The chagasin domain-containing proteinase inhibitor I42 from Methylococcaceae poses a problem of mixed chemistry. Across its strands and loops, hydrophobic side chains lie beside acidic groups and exposed backbone, so a binder must cover the former while giving the latter polar partners. Every structure and binding effect here was computed rather than measured.

Target sequence: MRLSENDSGKTVEINASNELELILPGKSTTGYVWEVSSLDLNILELSETRFIASDKAIGAGGIEIIKLHPIATGKSKVKLIFHKPFEKNELPLKTFEVTVIIKETVMNK

Starting binder: DDDDEERAFRRLLREAYEASESMEDDERAYWRASLEVLAVYFERMRAARGDPKLRRLYRLQLEQYMEQWRYIASNIDGYDGLYLRFRRLAQ

Here is the predicted structure of the unmutated complex.
Amino acid sequence: MRLSENDSGKTVEINASNELELILPGKSTTGYVWEVSSLDLNILELSETRFIASDKAIGAGGIEIIKLHPIATGKSKVKLIFHKPFEKNELPLKTFEVTVIIKETVMNK
Amino acid sequence: DDDDEERAFRRLLREAYEASESMEDDERAYWRASLEVLAVYFERMRAARGDPKLRRLYRLQLEQYMEQWRYIASNIDGYDGLYLRFRRLAQ
Repeated sequence: MRLSENDSGKTVEINASNELELILPGKSTTGYVWEVSSLDLNILELSETRFIASDKAIGAGGIEIIKLHPIATGKSKVKLIFHKPFEKNELPLKTFEVTVIIKETVMNK
Repeated sequence: DDDDEERAFRRLLREAYEASESMEDDERAYWRASLEVLAVYFERMRAARGDPKLRRLYRLQLEQYMEQWRYIASNIDGYDGLYLRFRRLAQ
């Protein structure tokens, strides 16, 4: 299942054999990162994160791809914040959140 | 060994910071902001040593930022040597 920034606030349901992919707008080389701020590590694990810049310029726009892999059935809130992690007591520039429900794969025919 | 790793990381940060003194203003600002990100995630990984899942989460985020840094900074002389040294310390 692939989600974008417009899916923030949703509850989504996937089976345990599926991967969740978040595609979020980001900025390269500015000190800003999409950081996972809430995740149930007993239910979901971070399997990959990548950034694809639109060009090599400092501060270039781009996309950050975050892949989460189910490891158990259950329900996990997934929150990310877009911020400079070395700046304390600052509000994040952006936030993203979804609630993920993971069910067993059912092969019923 | 933990104290040795911290001293090695602090030395590498100092070397990387000093290397930026000759850069243009925009490149220097980018380089130094990047070093601040690396420092935060390195400290978080050390603090999470007793929690393998949390340490793995921080390591993946650090590695993503280091790859972003490598991709953008490939045109800055000496970056590849510093990148490899940082990557070894992040393991």

This 91-residue minibinder met the target with helices 2 and 3. It was the first running best, and each candidate was built on the running best at that point. Residues below are the binder's unless assigned to the target.

## Candidate 1

With Y41→E, R44→Y, L54→F and Q64→S, predicted affinity diminished sharply versus the running best. R44 had formed a salt bridge with target E35, and Q64 had rested against target T49 and R50. No reliable complex emerged, but removing a cation while adding an acid near target E35 plausibly hurt.

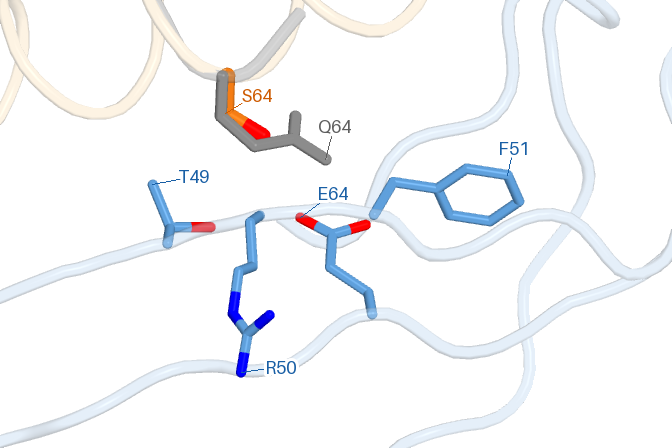
Q64→S is shown near target T49, R50 and F51, with the old side chain gray, the new one orange and target residues blue. The close-ups each come from a single predicted structure, whose polar contacts are dashed; some don't hold up in repeat predictions, and the text doesn't count them.

## Candidate 2

Scoring R56→E and L57→Q suggested poorer binding. On helix 3, position 56 lost its hydrogen bond to the backbone of target L46. Q57 still touched target V36 and L46, though an amide probably suited that hydrophobic pair less than leucine.

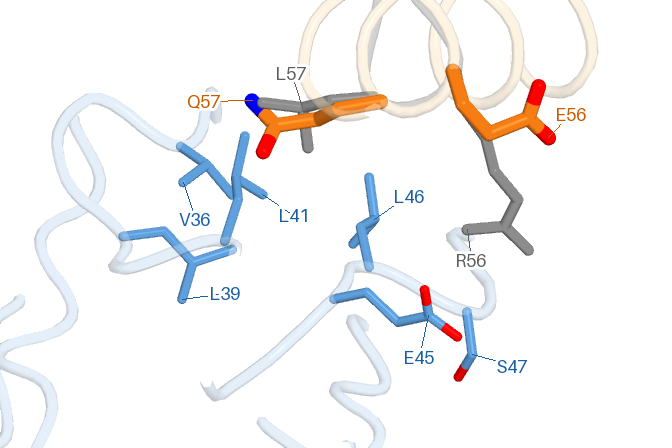
L57→Q and R56→E appear with target V36, E45 and L46.

## Candidate 3

Carrying E27→P, K53→R, R56→N and I72→A, the binder was predicted to bind like the running best, which stayed. R53 preserved lysine's hydrogen bonds to target N42 and the target L41 backbone. N56 lost its backbone bond and A72 left target S28 and T29, perhaps offset by a new bond from Q64 to target E64.

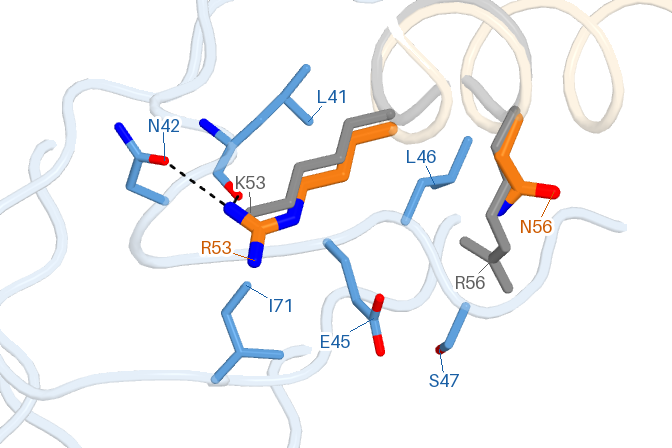
K53→R and R56→N appear with target L41, N42 and L46.

## Candidate 4

For D26→E, K53→F, L60→M and Y65→T, the prediction was weakened binding. M60 reached further along the target strand, but F53 could not make lysine's hydrogen bonds, and the short T65 lost target V33. Those losses may have outweighed the added packing.

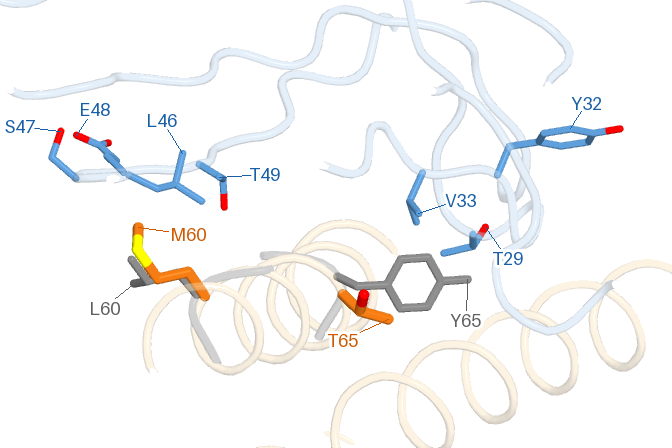
L60→M and Y65→T are shown beside target V33, L46 and E48.

## Candidate 5

If E27→R, R44→E, L60→R and Y65→W were made, binding was expected to be much poorer. The complex could not be placed with confidence. Possible causes were repulsion between E44 and target E35, and a charge where leucine had covered target L46.

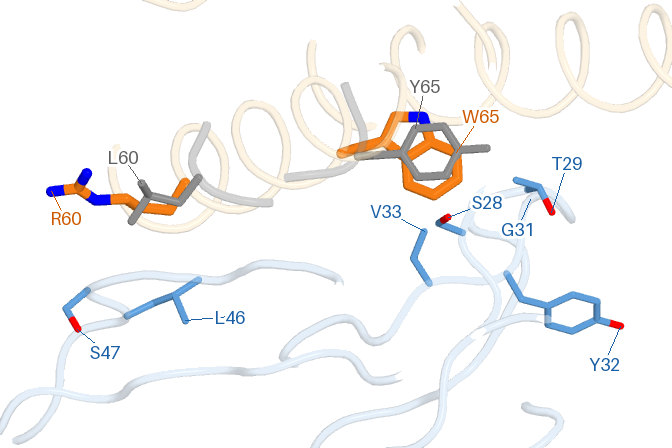
Y65→W and L60→R are shown near target V33 and L46.

## Candidate 6

The modelled affinity of the A33→I, R44→L, K53→N and Q68→M variant came out behind the running best. I33 leaned on target F86, and M68 kept glutamine's contacts with target S28 and F51. The likelier costs were the lost salt bridge at 44 and hydrogen bonds at 53.

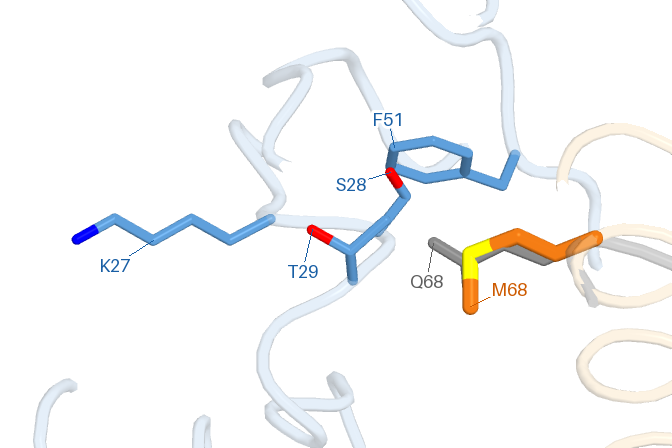
Q68→M appears with target S28 and F51.

## Candidate 7

With A33→L, R44→K, Q64→G and D77→P, predicted affinity improved, and all four were carried forward. On helix 2, L33 settled against target T30 and F86, which alanine had only grazed, while K44 kept the bridge to target E35. G64 gave up packing, loop residue P77 made no lasting contact, and R56 gained a bridge to target E45. Better filling at 33 may have helped, but no mutation was isolated.

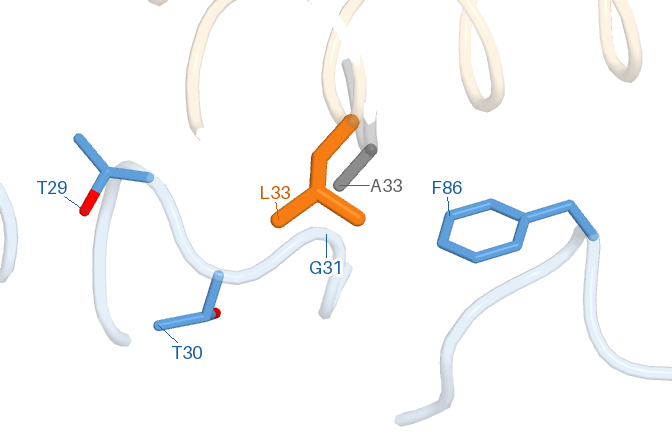
A33→L is shown beside target T30, G31 and F86.

## Candidate 8

Scoring Y41→F, K44→F and R56→I suggested far poorer binding. Target E35 lost both the tyrosine's hydrogen bond and the lysine's charge, and I56 no longer engaged target E45 or L46. Depriving these acids of polar partners was probably costly.

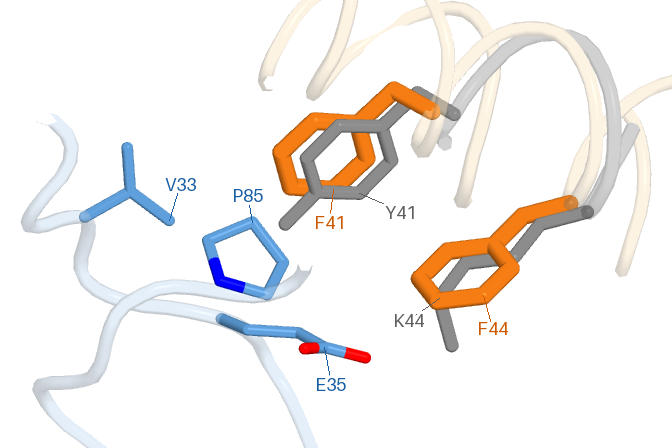
Y41→F and K44→F appear with target V33, E35 and P85.

## Candidate 9

Carrying E27→I and G64→Y, the binder was predicted to bind worse. Position 27 remained marginal. Unlike glycine, Y64 spread over target T49, R50 and F51 and hydrogen-bonded to target E64, but Q61 lost its hold on target V36 and L46. The ring may have displaced more useful contacts than it added.

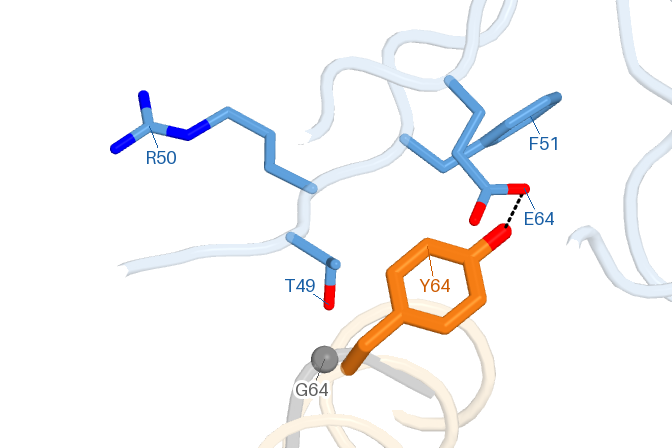
G64→Y is shown among target T49, R50, F51 and E64.

## Candidate 10

For L33→F, K44→R, L57→Y and Q61→K, the computed call was greatly weakened binding. Positions 33 and 44 kept their partners. Y57 took over Q61's bond to the target V36 backbone, while K61 bonded to target W34 and E64. Contacts with target L41 eroded, suggesting that the larger residues unseated helix 3.

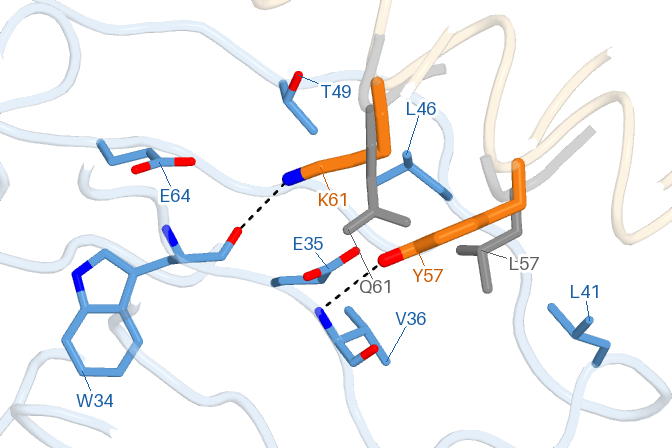
Q61→K and L57→Y appear with target W34, V36, L46 and E64.

## Candidate 11

If L33→S, L57→G and G64→E were made, binding was expected to be far poorer. S33 and G57 surrendered most of the leucines' hydrophobic packing, and the binder's new E64 lay close to the target's own E64. Both lost burial and charge repulsion could have contributed.

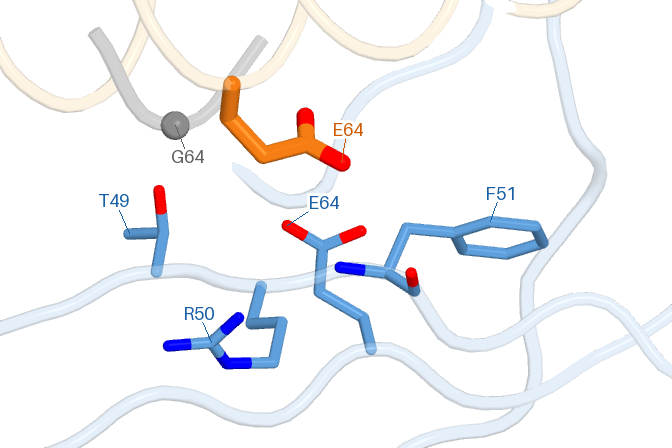
Binder G64→E is shown near target T49, F51 and E64.

## Candidate 12

The predicted affinity of the E27→D and E36→D variant came out even, and neither was kept. D27 still skimmed target I58 and D36 still met target F86, so side-chain length seemed to matter little for these helix 2 acids.

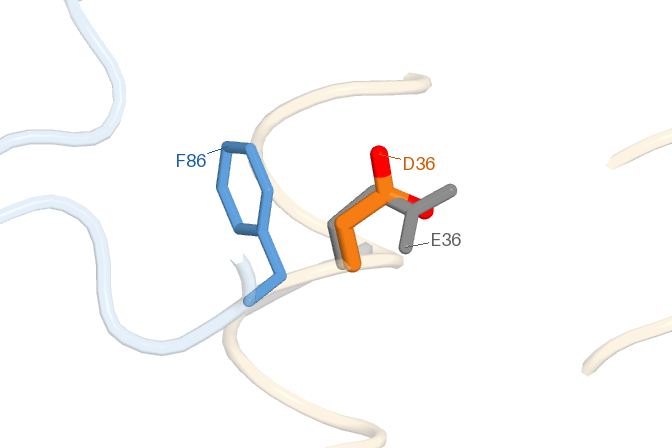
E36→D appears beside target F86.

## Candidate 13

With V40→A, K53→R and L60→V, computed affinity improved, giving a new running best. The smaller A40 still touched target P85 and F86, and R53 kept the existing hydrogen bonds. V60 retained target L46 while trading target S47 for E48. Smaller side chains may have eased the fit, though their separate effects were unknown.

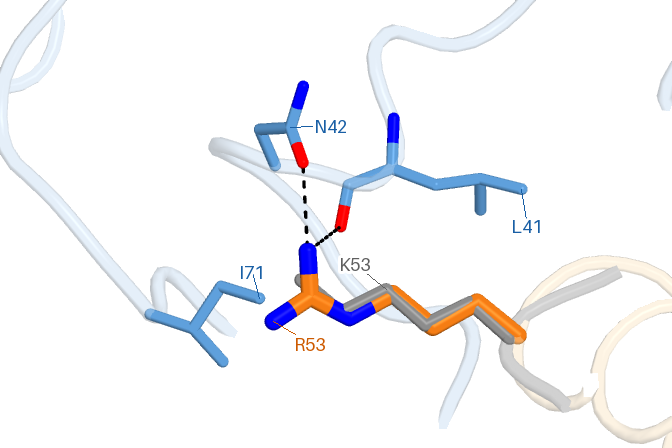
K53→R is shown with target L41 and N42.

## Candidate 14

Scoring E27→K and V60→I suggested unchanged binding, so the running best stood. I60 met target L46 and E48 as valine had. Charge reversal at 27 was tolerated, presumably because that residue only brushed target I58.

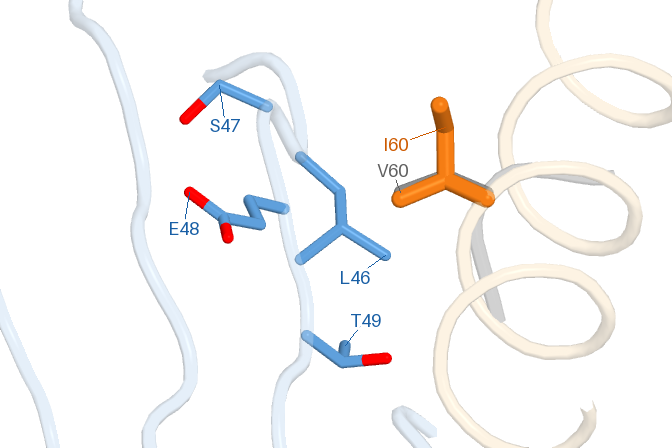
V60→I appears with target L46 and E48.

## Candidate 15

Carrying V37→N and V60→S, the binder was predicted to bind much worse. N37 and S60 gained hydrogen bonds to the backbones of target G31 and L46, respectively, while R56 lost its own. Polar groups pay to shed water, and beside target P85, F86 and L46 the new bonds probably did not repay that cost.

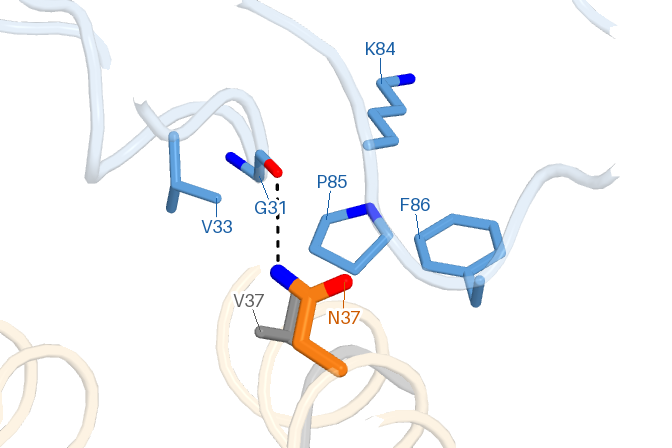
V37→N is shown among target G31, P85 and F86.

## Candidate 16

For L33→I and V37→I, the prediction was essentially unchanged binding, and neither was adopted. I37 kept valine's contacts with target G31, P85 and F86, while position 33 shifted from target T30 to F86. This patch apparently accepted similar aliphatic shapes.

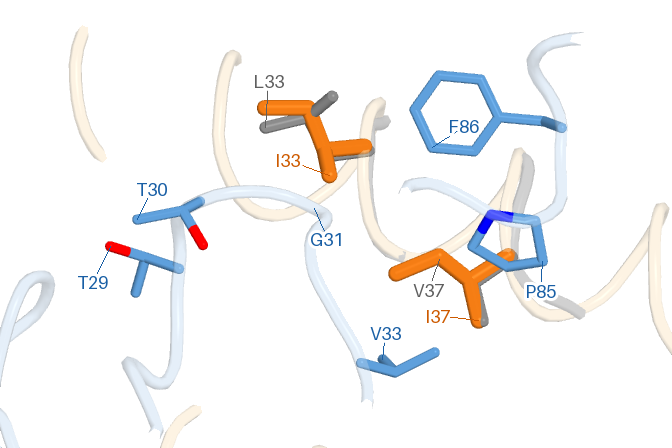
V37→I and L33→I appear with target T30, P85 and F86.

## Candidate 17

If E27→D, R56→H and Y71→A were made, binding was expected to be comparable, so none was retained. H56 replaced the salt bridge to target E45 with a hydrogen bond and still bonded to the target L46 backbone. A71 let go of target A53 and K56 with little apparent cost.

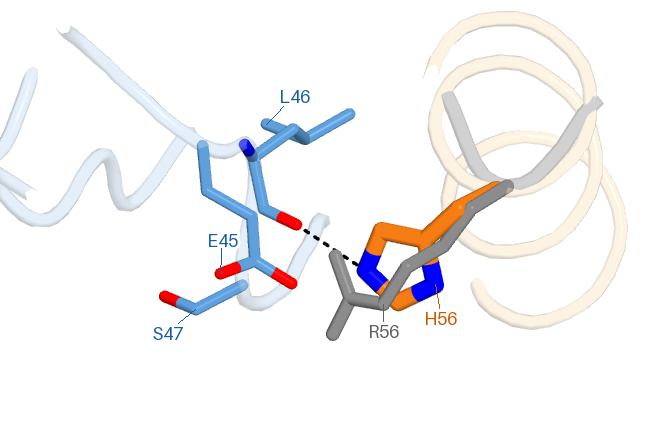
R56→H is shown beside target E45 and L46.

## Candidate 18

The modelled affinity of the V60→T and Y71→L variant came out even, leaving the running best in place. L71 lost tyrosine's contacts. T60 kept both target L46 and E48, unlike serine earlier, perhaps because threonine shares valine's branched shape.

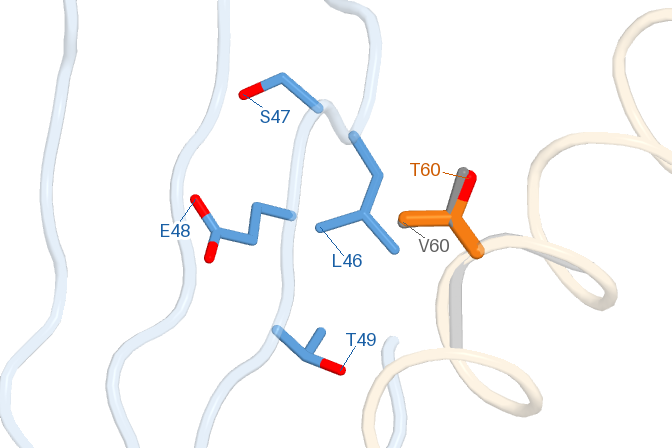
V60→T appears with target L46 and E48.

## Candidate 19

With L54→Q and L82→Y, predicted affinity improved over the running best, and both were kept. Q54 only grazed target L41, where leucine had packed, and position 82 on helix 4 made no stable target contact before or after. The contacts did not explain the gain.

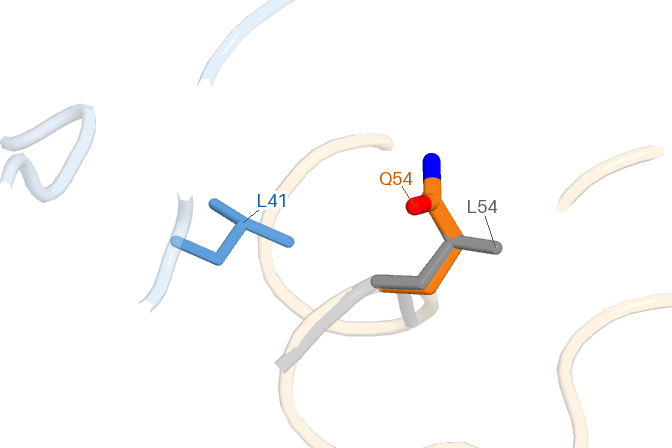
L54→Q is shown beside target L41.

## The overall best

Candidate 19 was the overall best, with predicted binding far better than the start. It carried A33→L, V40→A, R44→K, K53→R, L54→Q, L60→V, Q64→G, D77→P and L82→Y.

Final sequence: DDDDEERAFRRLLREAYEASESMEDDERAYWRLSLEVLAAYFEKMRAARGDPRQRRLYRVQLEGYMEQWRYIASNIPGYDGYYLRFRRLAQ

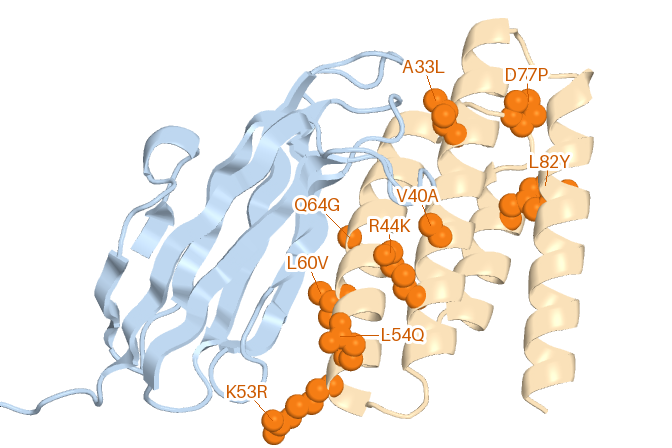
The final complex shows the target in pale blue, the binder in pale orange and mutated side chains as orange spheres.

## What this target wants

Because mutations came in groups, preferences at single positions remain inferences. On helix 2, the predictions favored aliphatic residues at 33 and 37 against the target loops bearing T30, G31, P85 and F86, with alanine sufficient at 40. They also favored Y41 and a cation at 44 as partners for target E35.

On helix 3, they favored lysine or arginine at 53 for target L41 and N42, leucine at 57 over target V36 and L46, and glutamine at 61 for the target V36 backbone. A compact branched residue suited 60, and glycine suited 64, while 27 and 71 were permissive.

The predictions disfavored candidates that removed the cation at 44 or 53, made 37 or 57 polar, or put a bulky ring or an acid at 64. Extra hydrogen bonds did not reliably improve predicted binding when they came at the expense of existing packing.